A nanobody against a mussel egalitarian protein homolog

We start with a nanobody of 116 residues, which sits against its target using all three CDR loops and part of its framework. The target is egalitarian protein homolog isoform X5 from Mytilus californianus, possibly just one domain of it.

Here is the target: MAAKYDGAGEQNKQTKNYILISSNEEAKELFKRIDTNKHNIATLGLDVEAVELGSSWKGVVSIVQIKIQDKPPYLIDIYGSKIDLKATLFNDIMKSEEIEKVIHDPRNDSSMLYETYKTEMRNVFDTQVDRNF

And here is the starting binder: EVQLVESGGGQVETGGSLRLSCQASGSTSNLIFIAWFRQRPGKEREFVATIISSDGSITYGSSVKGRFTISRDNAKSTVYLQMNSLKPEDTAVYYCYAVQRRSFSWGQGTQVTVSS

Numbering runs sequentially along each chain, without an antibody scheme, and substitutions are always in the binder. CDR1 rests on target L20, I63 and D77, while CDR2 lies along the target loop from K16 to Y18. CDR3 reaches target E49, G80 and a largely nonpolar patch around V51. Every structure and binding effect here is computed, and none is measured. Each step modifies the best design so far, which we call the incumbent.

We begin with G56N+F104Q. Binder G56 grazes target Q11, while F104, in CDR3, lies against target V51, L53, V60, S62 and Y79. The predicted effect on affinity is severely detrimental. No reliable pose emerges. A polar amide may suit that patch poorly, though we cannot separate the two substitutions.

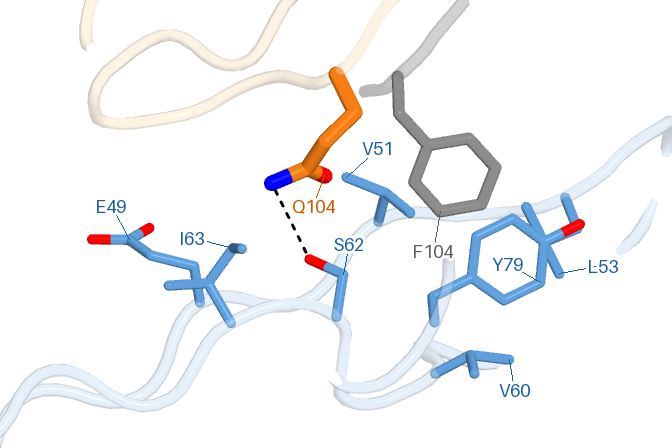
F104Q beside target E49, V51, L53, V60, S62, I63 and Y79, with the old side chain gray, the new one orange and target residues blue. Only one of the repeated predictions is pictured each time, with dashes for its possible hydrogen bonds; the discussion ignores those that don't recur across predictions.

Next comes S54A+F104R, changing a CDR2 serine that brushes target Q14 and Y18, along with the same phenylalanine. Swap these in and we expect a far weaker binder. Its placement is uncertain, and burying a charge among nonpolar side chains is one possible cause.

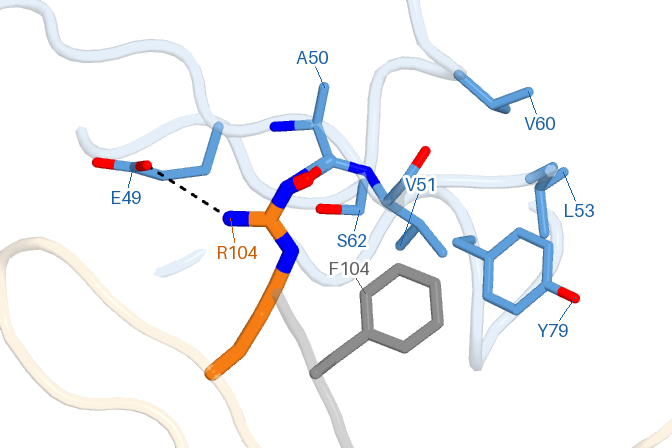
F104R with target E49, A50, V51, L53, V60, S62 and Y79.

Now take G56A, at the CDR2 glycine near target Q11. With it applied, predicted binding is roughly maintained, and the incumbent stays. The alanine finds no lasting partner. The pose shifts, with binder I52 leaving target L75 and binder S57 losing some contact with target K16 and Y18, apparently at little cost.

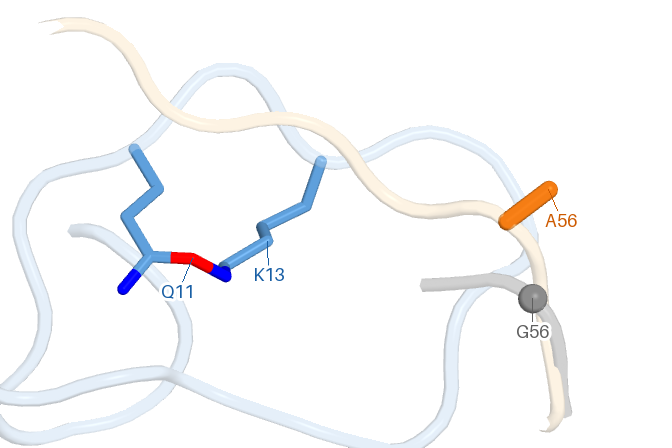
G56A with target Q11 and K13.

S57D replaces that serine, which in the incumbent leans on target Y18 and hydrogen-bonds to the backbone of target K16 and Y18. Computed binding goes sharply down, and no dependable pose remains. The site may need a hydrogen-bond donor, which serine supplies and a carboxylate cannot.

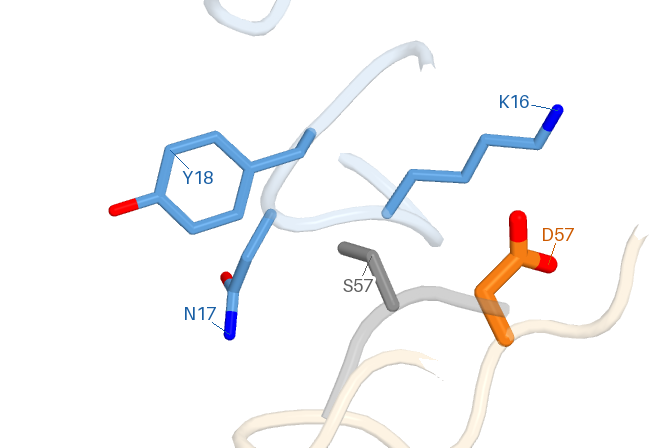
S57D with target K16, N17 and Y18.

In I52Y+S54N, the isoleucine sits against target Y18 and L75, and the serine skims target Q14 and Y18. The expected effect on affinity is strongly detrimental. The complex is unresolved, so we can only suspect that the larger side chains crowd CDR2.

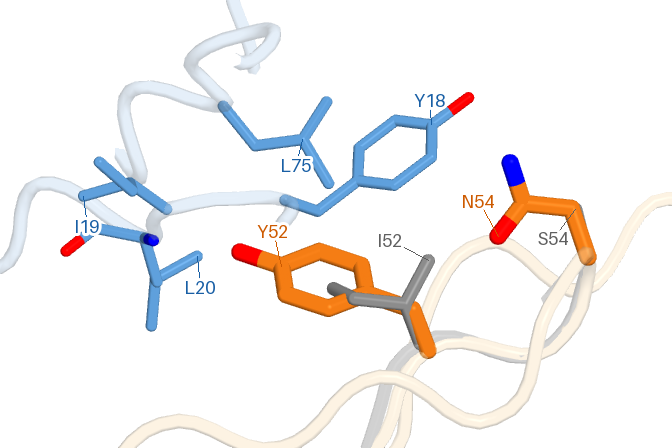
I52Y+S54N laid onto the earlier pose, with target Y18, I19, L20 and L75.

Then we have S54A alone, at that same lightly engaged serine. Swap it in and the design ends up a much stronger binder in the prediction, becoming our incumbent. The alanine settles against target Y18, whose ring plausibly prefers a methyl group to a hydroxyl. This also points to F104R as the trouble in the earlier pair.

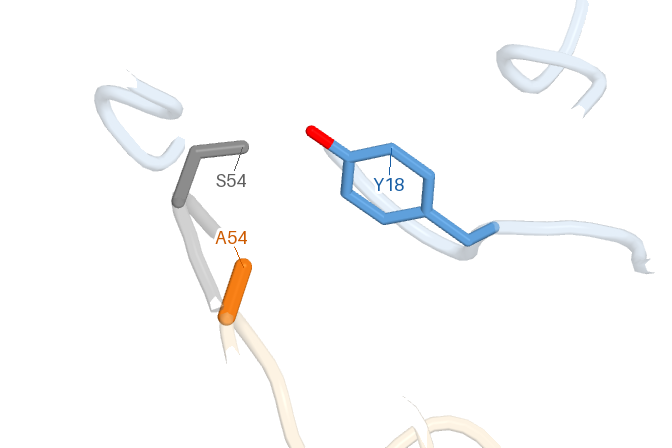
S54A with target Y18.

On that background we try D55H+R101G. Binder D55 touches target K16 and Y18 and hydrogen-bonds to the latter's backbone, while binder R101 forms a salt bridge with target E49. With both applied, modelled binding is greatly reduced. There is no trustworthy pose, and losing either polar anchor could be responsible.

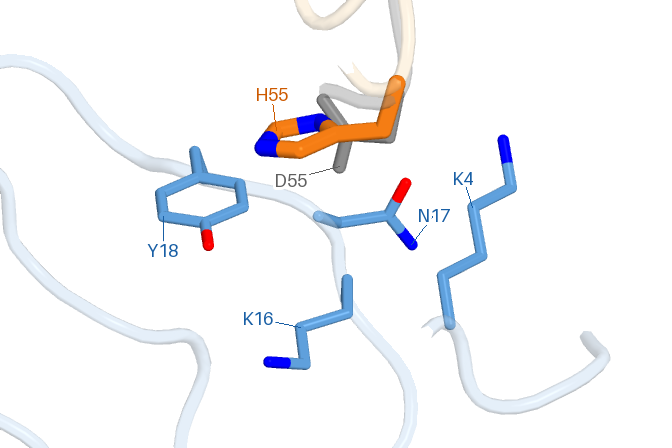
D55H laid onto the earlier pose, with target K4, K16, N17 and Y18.

S57D+T59W replaces two CDR2 residues that contact target Y18 and L20 respectively, each hydrogen-bonding to the target backbone. Predicted binding falls far below the incumbent's. The aspartate now touches target K16, and the tryptophan spreads over target G7, K16, I19 and L20. Other contacts appear too, but both hydrogen bonds go and binder F33 leaves target L20. Added surface seemingly cannot repay those losses.

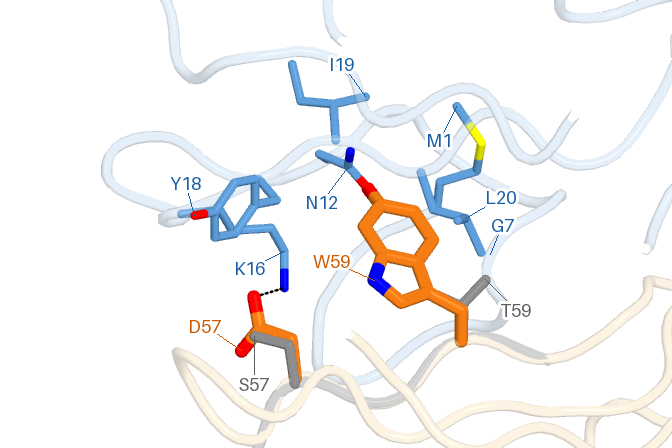
S57D+T59W, the old binder laid onto the new pose, with target residues including G7, K16, Y18, I19 and L20.

Q100A trims a CDR3 glutamine that only just reaches target E49. No real effect on affinity is expected, so we keep the incumbent. The alanine has no steady partner, and binder F37 picks up target S81. The glutamine probably contributes little.

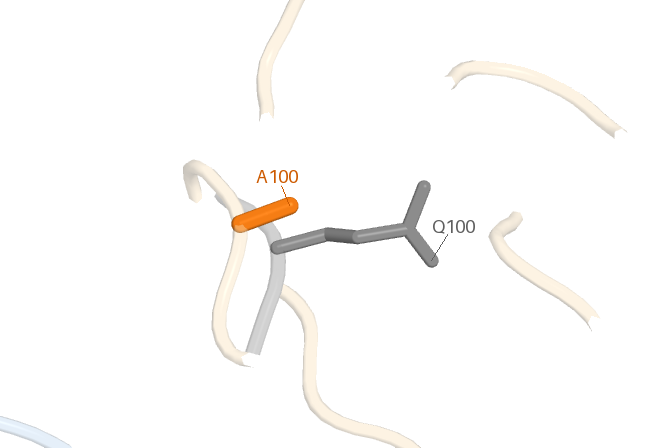
Q100A, with no target residue near enough to draw.

Consider I58L+F104V. Binder I58 makes no consistent target contact, while F104 covers the patch around target V51. Swap these in and we get a stronger predicted binder, so both join S54A in the incumbent. The leucine remains unengaged, the valine keeps only target V51 and Y79, and the backbone of binder R102 loses its hydrogen bond to target E49. Valine preserves the nonpolar character, but the contacts do not explain the gain, and neither substitution can claim it alone.

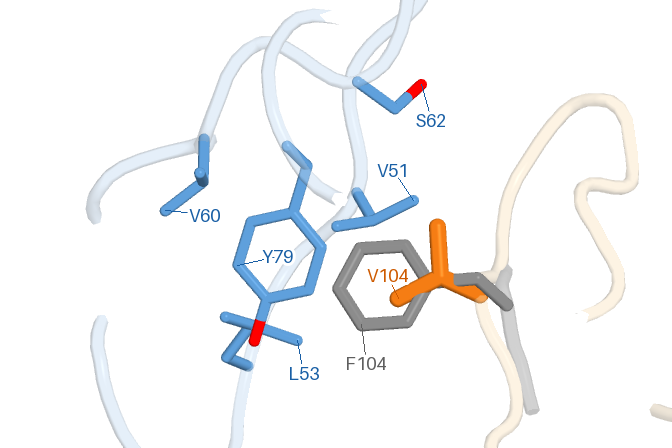
F104V with target V51, L53, V60, S62 and Y79.

I32L+F33L takes us to CDR1, where the isoleucine meets target I63 and the phenylalanine meets target L20, I63 and D77. With these applied, binding is predicted to be much reduced. The pose shifts, L32 moves onto target E49, and binder Y97 gains a hydrogen bond to target D77. Binder L33 merely grazes target L20, I63 and L75, suggesting looser hydrophobic packing.

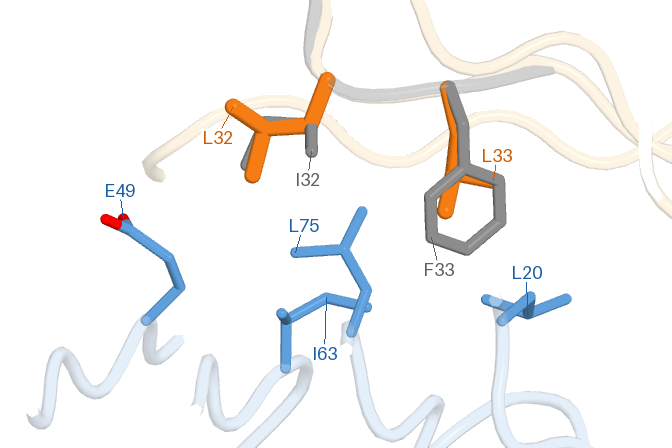
I32L+F33L, the old binder laid onto the new pose, with target L20, E49, I63 and L75.

I32T+Y97H changes the same isoleucine and a CDR3 tyrosine that rests on target Y79 and G80, hydrogen-bonding to the glycine's backbone. Computed binding drops steeply against the incumbent, leaving no convincing pose. Threonine is less hydrophobic and histidine has a shorter reach, and either might matter.

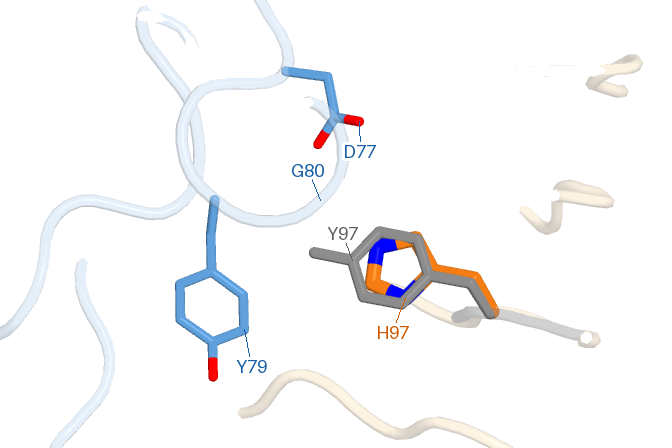
Y97H laid onto the earlier pose, with target D77, Y79 and G80.

Next is D55N+V104R. Binder D55 by now hydrogen-bonds to the backbone of target N17 and Y18, and the valine touches target V51 and Y79. The modelled effect on affinity is heavily detrimental. The binder cannot be placed reliably, which echoes the earlier arginine at 104, although losing the aspartate's charge may contribute.

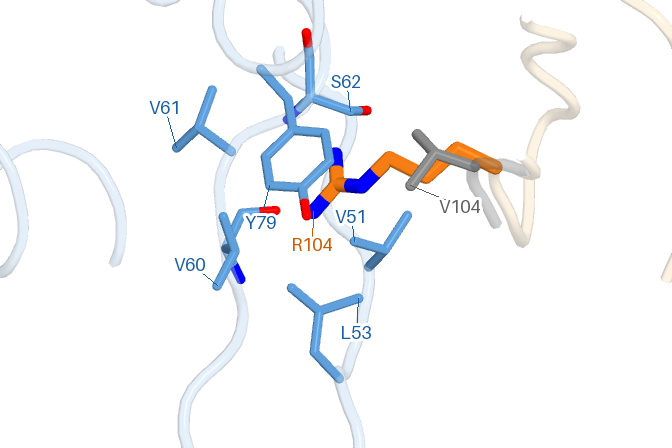
V104R laid onto the earlier pose, with target V51, L53, V60, V61, S62 and Y79.

T59Q+Y97K replaces the threonine on target L20 and the tyrosine on target Y79 and G80. Swap these in and the expected result is a far weaker binder, without a settled pose. A flexible, charged lysine may be a poor stand-in for the ring, but the glutamine could share the blame.

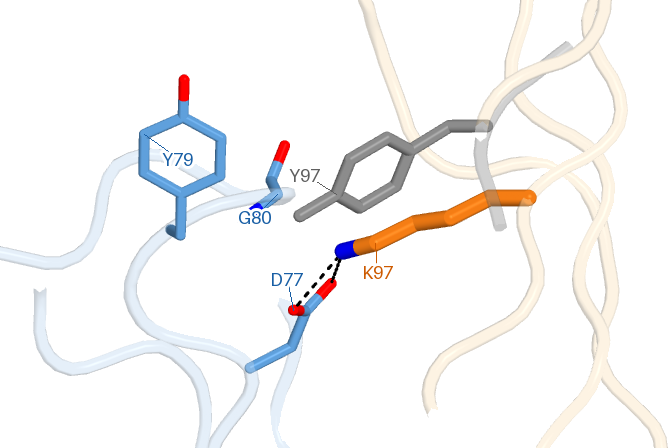
Y97K with target D77, Y79 and G80.

D55Y changes only the aspartate lying along target K16 to Y18. With it applied, predicted binding is reduced. The pose shifts, and the tyrosine lies against target N17 and Y18 without the backbone hydrogen bonds, which are probably worth more than the ring's packing.

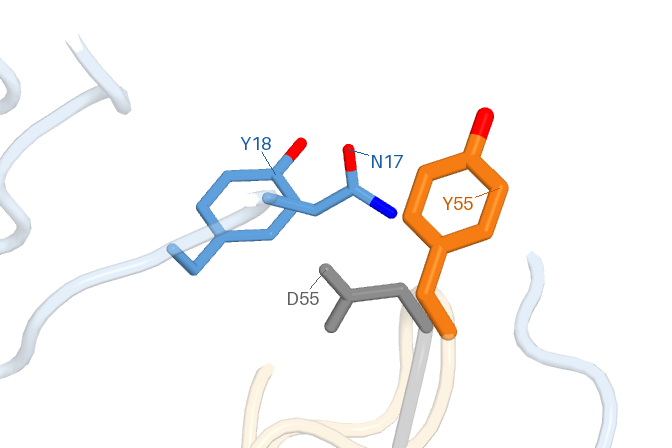
D55Y, the old binder laid onto the new pose, with target N17 and Y18.

A54L enlarges the alanine, which in this incumbent only brushes target Y18. Computed binding is about flat, so alanine stays. Leucine presses against that tyrosine, while binder E44 loses its salt bridge to target K82. These changes may offset each other.

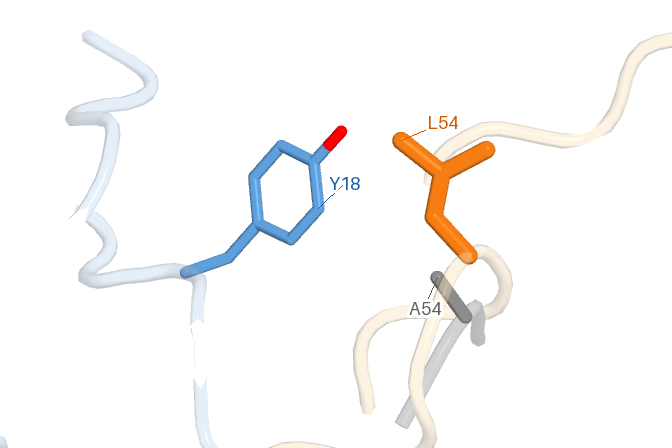
A54L with target Y18.

Y97T+V99K alters the tyrosine on target Y79 and G80 and a CDR3 valine on target I63. The predicted effect on affinity is very detrimental, and no credible pose results. Removing the ring or placing a charge beside an isoleucine could each account for it.

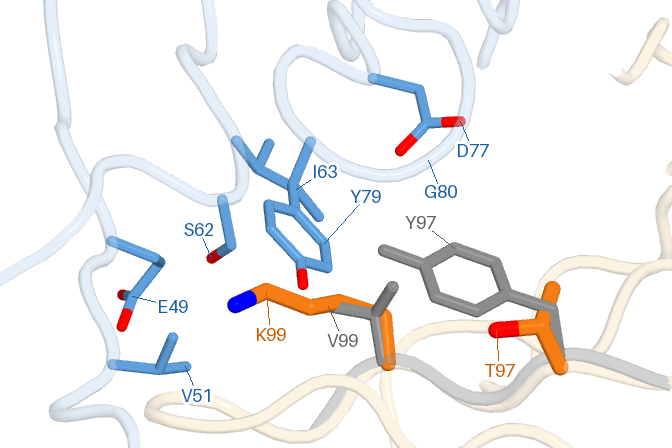
Y97T+V99K laid onto the earlier pose, with target E49, V51, S62, I63, D77, Y79 and G80.

Our best design therefore carries S54A+I58L+F104V. It is predicted to bind far better than the start, with moderate confidence in the modelled interface.

Its sequence is: EVQLVESGGGQVETGGSLRLSCQASGSTSNLIFIAWFRQRPGKEREFVATIISADGSLTYGSSVKGRFTISRDNAKSTVYLQMNSLKPEDTAVYYCYAVQRRSVSWGQGTQVTVSS

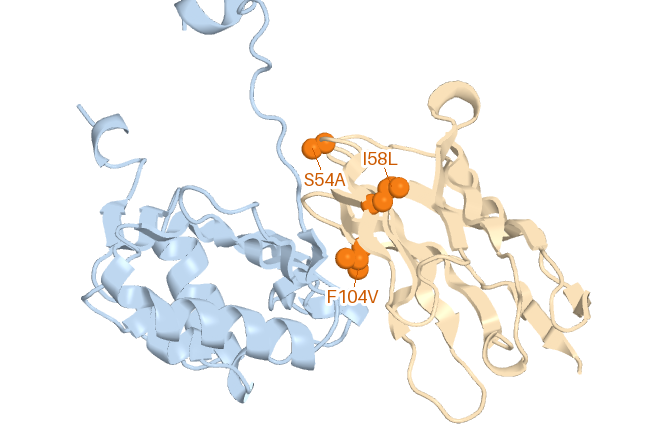
The whole final complex, target pale blue and binder pale orange, with the side chains changed by S54A+I58L+F104V as orange spheres.

So what does this target want? Around target L20, I63 and L75, the predictions favor close hydrophobic packing from binder I32, F33, F47, I52 and V99, supported by T50 and T59. Along the target loop bearing Y18, they favor short hydrogen-bonding side chains, binder D55 and S57, beside a nonpolar residue at 54, where alanine is enough. Those three positions have the clearest evidence, because each is changed alone.

In CDR3, where the evidence comes mostly from paired substitutions, the favored designs keep binder Y97 against target Y79 and G80, binder R101 paired with target E49, and a hydrophobic residue at 104 facing target V51 and Y79. The predictions argue against polar or charged residues at binder 104, aspartate at 57, and trading hydrogen bonds to the target backbone for bulk.